# Side-chain edits in a minibinder against a bacterial Arm DNA-binding domain

The target, from a bacterial Arm DNA-binding domain-containing protein, has the sequence: MRSTFKVLFYLKRNKKKTQSAVPVMGRITVNGTISQFSAKLTGPERLWEVRGGRAKGRSLEADRINRHLDDIRSQLDRHYRDIRDRES

The 76-residue minibinder starts as: EEEEEFEGGYIFSFEDLLANLRLIAPTFADDREEMEEFIRNQMNNPAFRRMPRSERRRFRRAARALIRRALRRLAQ

This is the structural model for those sequences.
Amino acid sequence: MRSTFKVLFYLKRNKKKTQSAVPVMGRITVNGTISQFSAKLTGPERLWEVRGGRAKGRSLEADRINRHLDDIRSQLDRHYRDIRDRES
Amino acid sequence: EEEEEFEGGYIFSFEDLLANLRLIAPTFADDREEMEEFIRNQMNNPAFRRMPRSERRRFRRAARALIRRALRRLAQ
């Protein structure tokens, strides 16, 4: 079975100005089908790196955010591998 | 490491939507509200609403089963 799997994180945009607590969302893509989910955290818009889909800088706040995102990514990778292995 | 910017609409295949559900639900098994919000958001997508009624029912049934399984693990 051929499949693609991608996980991205982004801020839930508000049309108002920069905010200190913006929800972080996740996006899963499987074979072109996209689903969005909450990453269950907020972060300041000023710390967000759009291209990388993570918090920028080396502050404790950025580290906390990125550790949370890395944990989610690891769990999703594990689940994807489990599903792929069972379908083969 | 570059992140792709999300634009445009969503492409739905019923089988791939089920795959997404199976990937997401266990990850958030300890937060029923977030899991239910995820499921609701999929069902509110215009593309989902245009799916055949039988496929929509299959998705809802699969989602409920996943929620029940996750809640059982959380409780004991």

The target site comprises two strands (Ile28 and Val30; Thr33 to Ser38), loop residues including Asn31 and Lys40, and a helix bearing Gln75, Leu76, His79, Tyr80 and Ile83. The binder meets it with an N-terminal loop, its first two helices and the loop between them. All structures and binding changes here come from a computational model, not from measurement. Edits always name binder residues and are made to the running best, initially the starting design.

## The N-terminal loop and first helix

The first mutant combines Phe6Ser, Phe12Asn and Ile24Met. The loop phenylalanines graze target Gln36 and Thr33, respectively, while helical Ile24 rests against target Ile28 and Phe37. By the model, it is less likely to bind. It cannot be placed reliably, and lost aromatic surface or the longer methionine could be responsible.

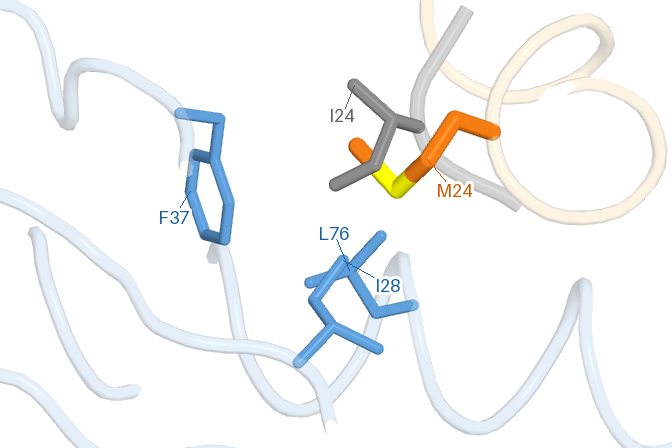
Ile24Met beside target Ile28, Phe37 and Leu76, with the old side chain gray, the new one orange and target residues blue. Here and below, any dashes link polar atoms that lie close in one sampled model; only those that persist from model to model count as bonds in the text.

Next come Glu2Asp, Ile11Ala and Ala19Leu. Glu2 has no lasting partner, Ile11 brushes target Thr33, and Ala19 just reaches target Val30. The predicted likelihood of binding is about unchanged. Ala11 makes a backbone hydrogen bond to Thr33 and Leu19 meets target Val30 and Ile83, but binder Asp30 and Asp31 lose contacts with target Lys40, perhaps cancelling the gains.

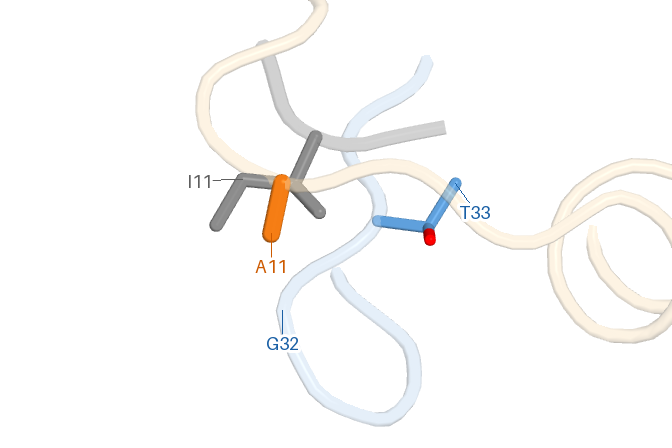
Ile11Ala near target Gly32 and Thr33.

Asp16Asn neutralizes a first-helix residue that hydrogen-bonds to target Asn31 and touches Thr33. The model finds this mutant less likely to bind and leaves its position uncertain. Since the shape hardly changes, the carboxylate itself probably matters.

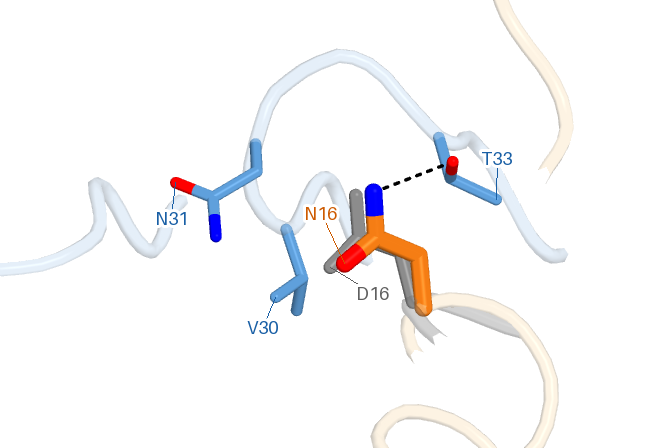
Asp16Asn with target Val30, Asn31 and Thr33.

Glu3Ile, Ile11Thr and Asn20Asp are tried together. Glu3 makes no stable contact and Ile11 skims target Thr33, whereas Asn20 lies against target Val30 and hydrogen-bonds to Ser35 and the Thr33 backbone. Binding becomes less likely in the model, with no dependable pose. A charge beside the hydrophobic strand surface may be costly, though that edit is not isolated.

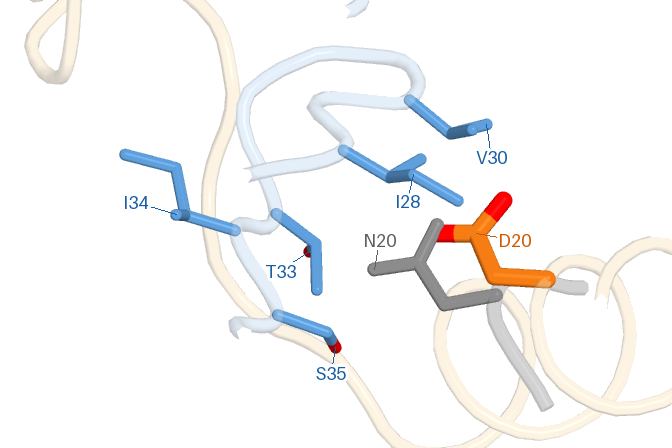
Asn20Asp, laid onto the earlier design's pose, with target Ile28, Val30, Thr33 and Ser35.

## The two helices against the strands

Phe6Arg, Asp16Leu and Phe38Ser alter a light touch on target Gln36, the hydrogen bond to Asn31, and a second-helix ring covering Ser35, Gln36 and Phe37. This mutant is less likely to bind, by the model. Its placement is unresolved, and both the lost polar group and the lost rings are plausible causes.

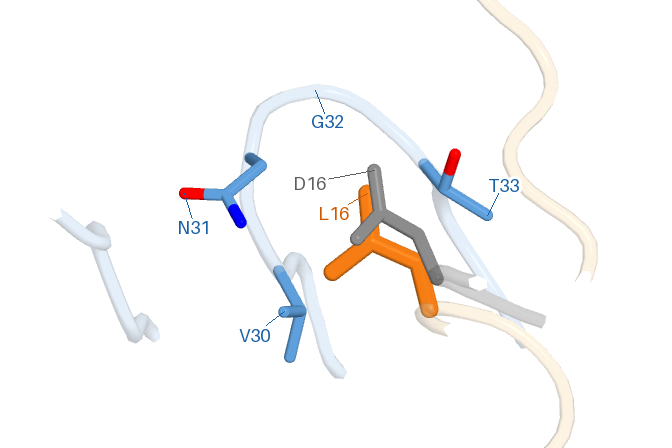
Asp16Leu, laid onto the earlier design's pose, near target Val30, Asn31 and Thr33.

Glu34Arg reverses a second-helix charge that lies against target Lys40 and hydrogen-bonds to Ser38. The model rates the mutant about as likely to bind as the running best. Arg34 still touches Lys40, but the hydrogen bond goes, as do Lys40 contacts from binder Phe28, Asp30 and Asp31. This edge seems to tolerate some rearrangement.

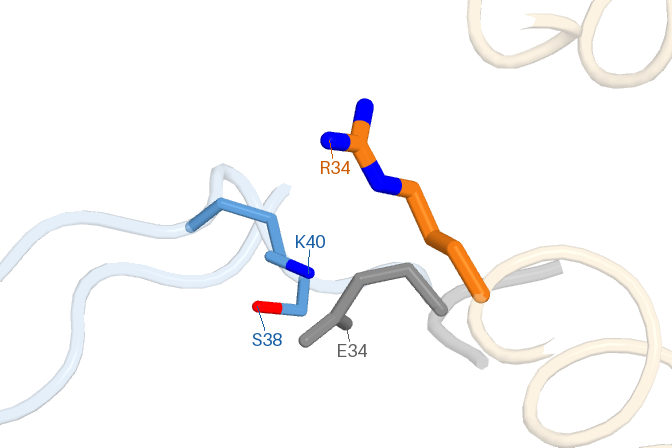
Glu34Arg beside target Ser38 and Lys40.

Ile24Val trims the side chain facing target Ile28 and Phe37 by one carbon. The mutant is more likely to bind, by the model, and becomes the running best. Val24 keeps the same partners, so the contacts do not explain the gain; a smaller residue may let the helix settle more comfortably.

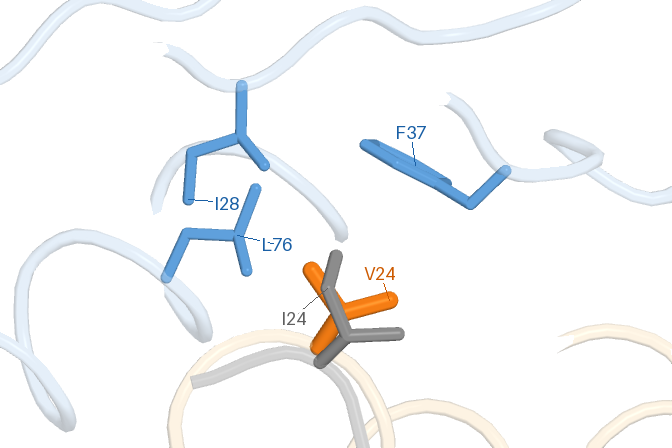
Ile24Val against target Ile28, Phe37 and Leu76.

Asp16Asn is then tested in the Val24 background, where the aspartate contacts target Val30, Asn31 and Thr33. The model makes this mutant much less likely to bind and offers no trustworthy pose. The charge again appears important, possibly because target Arg2 is nearby, although no salt bridge is established.

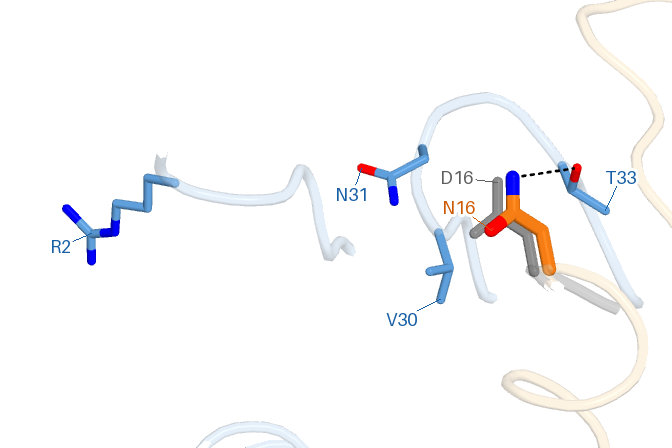
Asp16Asn with target Arg2, Val30, Asn31 and Thr33.

## The connecting loop and its flanking helices

Ala29Tyr enlarges a residue just past the first helix that has no regular target partner. Predicted binding becomes less likely, and the complex is poorly defined. Contacts offer no explanation, though a bulky ring might disturb the turn.

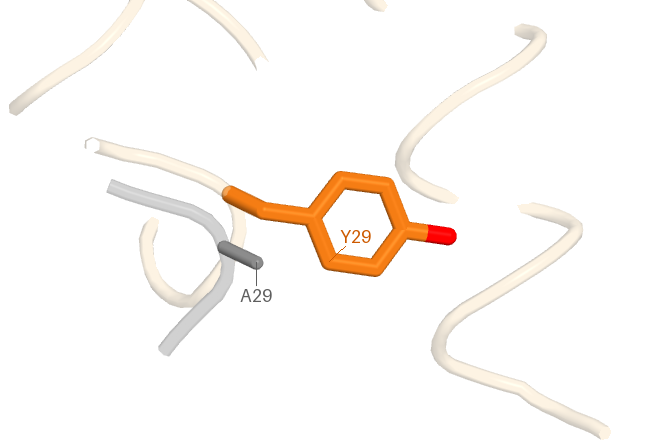
Ala29Tyr, with no target residue close enough to be drawn.

Another mutant carries Gly9Leu, Thr27Val and Asp31Phe. Gly9 grazes target Ile34, Thr27 leans on target Gln75 and Leu76, and Asp31 forms a salt bridge with target Lys40. It is far less likely to bind, according to the model, which cannot position it with confidence. Phenylalanine cannot keep the salt bridge, but any of the edits could contribute.

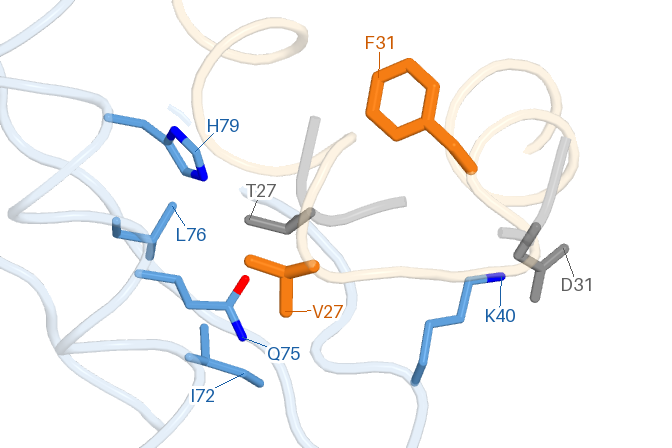
Thr27Val and Asp31Phe with target Lys40, Ile72, Gln75, Leu76 and His79.

Phe38Leu replaces the ring lying over target Ser35, Gln36 and Phe37 with a branched aliphatic group. By the model, binding is less likely. No reliable pose emerges, suggesting that hydrophobicity alone is insufficient and the strand suits a broad, flat side chain.

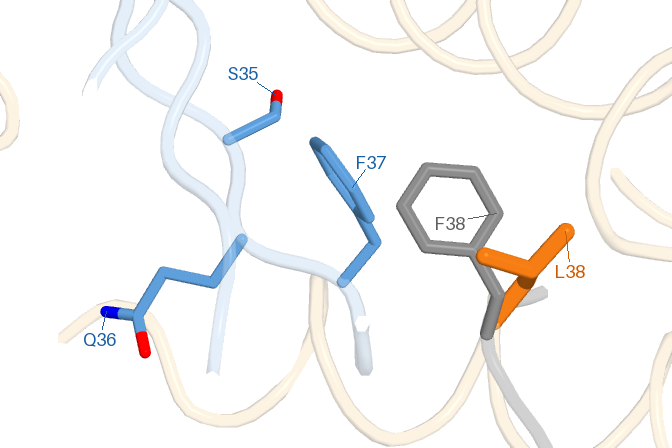
Phe38Leu over target Ser35, Gln36 and Phe37.

## The N-terminal loop at the strand edge

Gly9Glu adds a charged side chain where the binder only brushes target Ile34. The mutant is much less likely to bind in the model, and its placement is doubtful. The loop may need a backbone shape that glycine adopts easily, or lack room for a side chain.

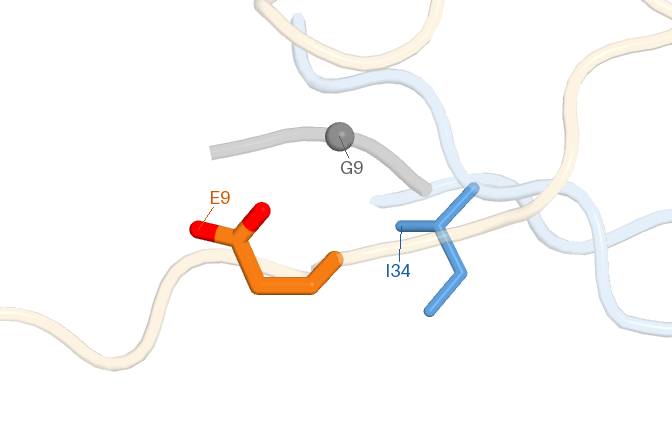
Gly9Glu, laid onto the earlier design's pose, near target Ile34.

Phe6Asp, Asp31Ser and Phe48Tyr follow. In the running best, Phe6 lies against target Tyr10, Arg27 and Gln36, Asp31 pairs with target Lys40, and third-helix Phe48 has no consistent target contact. The modelled chance of binding falls sharply, leaving no settled pose. Losing the ring or the salt bridge could account for this.

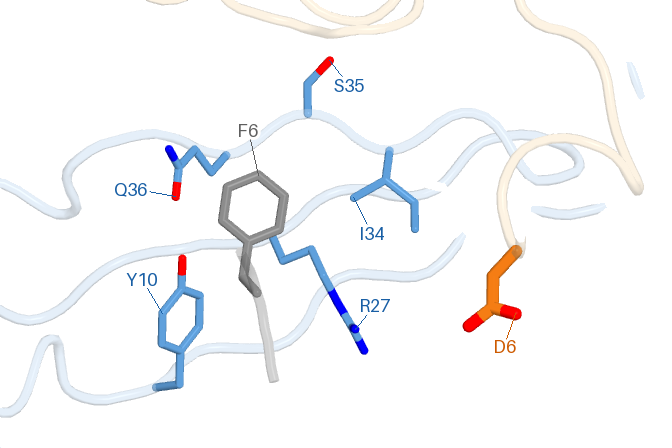
Phe6Asp, laid onto the earlier design's pose, among target Tyr10, Arg27, Ile34 and Gln36.

Phe6Glu, Tyr10Ser and Asp16Ser are combined next. Phe6 occupies that same patch, binder Tyr10 touches target Ile34 and shares a backbone hydrogen bond with it, and Asp16 meets target Val30, Asn31 and Thr33. The model judges the mutant far less likely to bind and cannot locate it reliably. Losing Asp16 might suffice, given the asparagine results, but both rings also disappear.

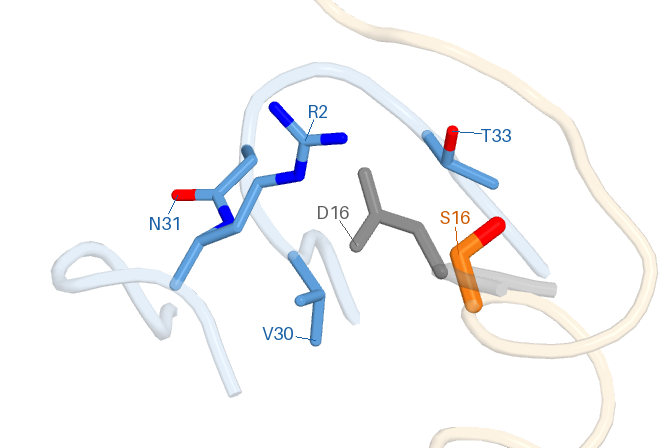
Asp16Ser, laid onto the earlier design's pose, with target Arg2, Val30, Asn31 and Thr33.

Gly9Leu alone places a hydrophobic group at the glancing contact with target Ile34. This mutant is much less likely to bind, by the model, and has no clear pose. Leucine and glutamate fare alike, which points to a need for glycine's small size or backbone freedom.

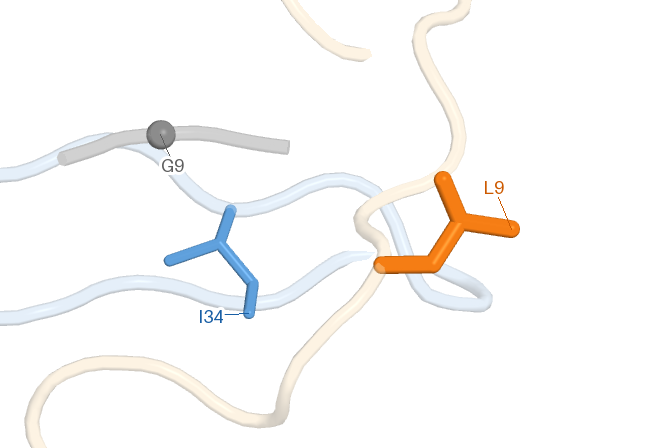
Gly9Leu, laid onto the earlier design's pose, beside target Ile34.

## The target helix and the strand face

Thr27Val alone swaps a hydroxyl for a methyl group against target Gln75 and Leu76. Binding is more likely by the model, and the edit joins Val24 in the running best. Val27 keeps those partners and also reaches target Ile72, so a nonpolar group probably suits this patch. The earlier triple mutant's decline thus seems to stem from its other edits, as Gly9Leu alone suggests.

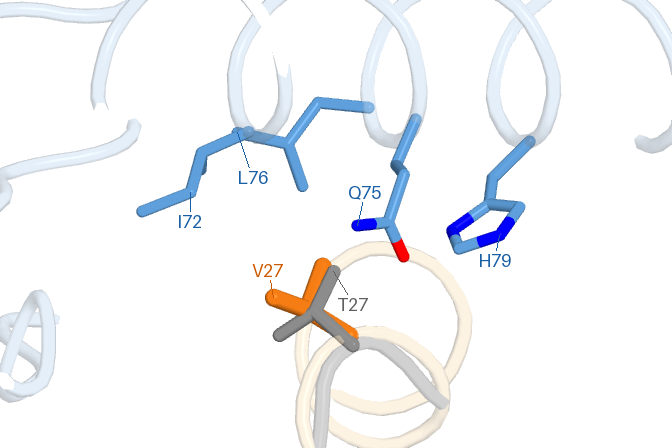
Thr27Val against target Ile72, Gln75, Leu76 and His79.

Asp30Glu, Glu34Asp and Phe38Gln change a salt bridge to target Lys40, another contact with that lysine, and the ring over target Ser35 to Phe37. The model finds the mutant far less likely to bind, with an uncertain pose. Both acids keep their charge, making the lost ring a reasonable but unproven suspect.

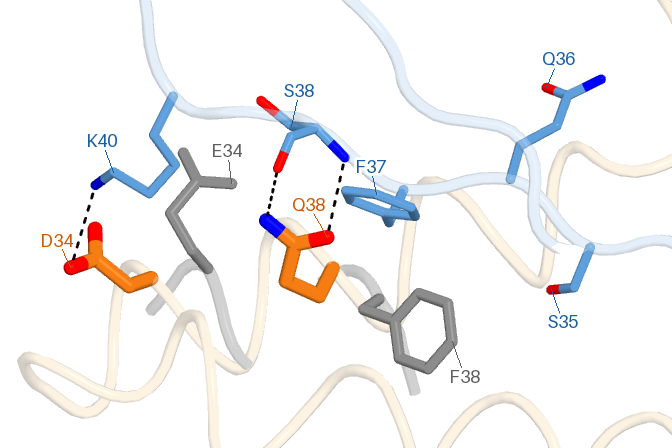
Phe38Gln and Glu34Asp along target Ser35 to Ser38 and Lys40.

Phe6Trp, Asp16Thr and Asp30Ala come together. Phe6 now touches target Arg27, Ile34 and Gln36, Asp16 hydrogen-bonds to target Asn31, and Asp30 pairs with target Lys40. Predicted binding is much less likely, and no convincing arrangement results. This fits a need for Asp16, although the larger ring and lost salt bridge may contribute.

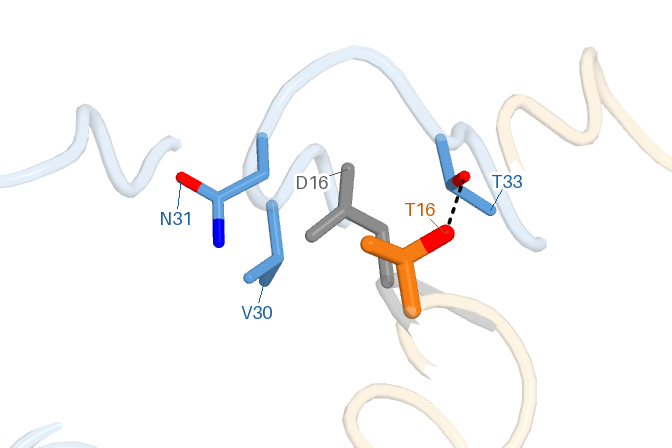
Asp16Thr near target Val30, Asn31 and Thr33.

Ser13Asn, Ala19Thr and Asn20Ile form the next mutant. Ser13 makes a backbone hydrogen bond to target Thr33, Ala19 grazes target Val30 and Ile83, and Asn20 touches target Ile28 and Val30 while hydrogen-bonding to Thr33 and Ser35. It is more likely to bind, by the model, and becomes the running best. Asn13 keeps the backbone bond, Thr19 sits against Val30, and Ile20 spans Ile28, Val30 and Thr33 to Ser35. Better nonpolar coverage may outweigh Asn20's hydrogen bonds and small losses at binder Phe6, Asp16 and Asp31, but no edit can be credited alone.

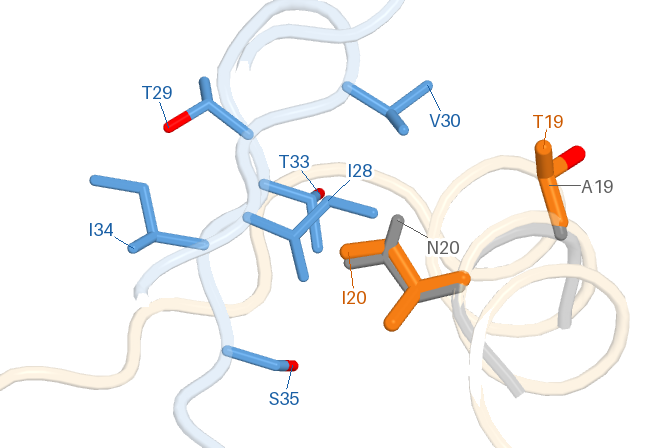
Asn20Ile and Ala19Thr over target Ile28, Val30, Thr33, Ile34 and Ser35.

## The interface as a whole

The best design overall carries Ser13Asn, Ala19Thr, Asn20Ile, Ile24Val and Thr27Val. By the model, it is far more likely to bind than the starting design, and its interface is confidently predicted.

Its sequence is: EEEEEFEGGYIFNFEDLLTILRLVAPVFADDREEMEEFIRNQMNNPAFRRMPRSERRRFRRAARALIRRALRRLAQ

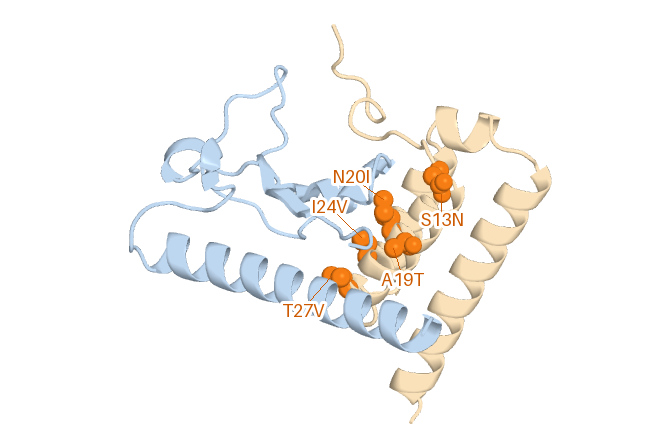
The final complex, with the target pale blue, the binder pale orange and side chains that differ from the start as orange spheres.

The predictions favor a first helix with a compact nonpolar face: valine at 24 against target Ile28 and Phe37, valine at 27 by the target helix and, less certainly, isoleucine at 20 across the strands. Binder Leu23, never edited, lies between target Phe5, Ile28, His79, Tyr80 and Ile83. Around this core, they favor Asp16 by target Asn31, an aromatic ring at 38 over target Phe37, and Gly9 just before the backbone pairing of binder Tyr10 with target Ile34.

They disfavor neutralizing Asp16, adding a side chain at 9, replacing Phe38 with leucine and putting tyrosine at 29. Keeping Phe6 and the Asp31 salt bridge to target Lys40 also seems prudent, though both are changed only in combinations and some Lys40 contacts can be lost with little predicted effect.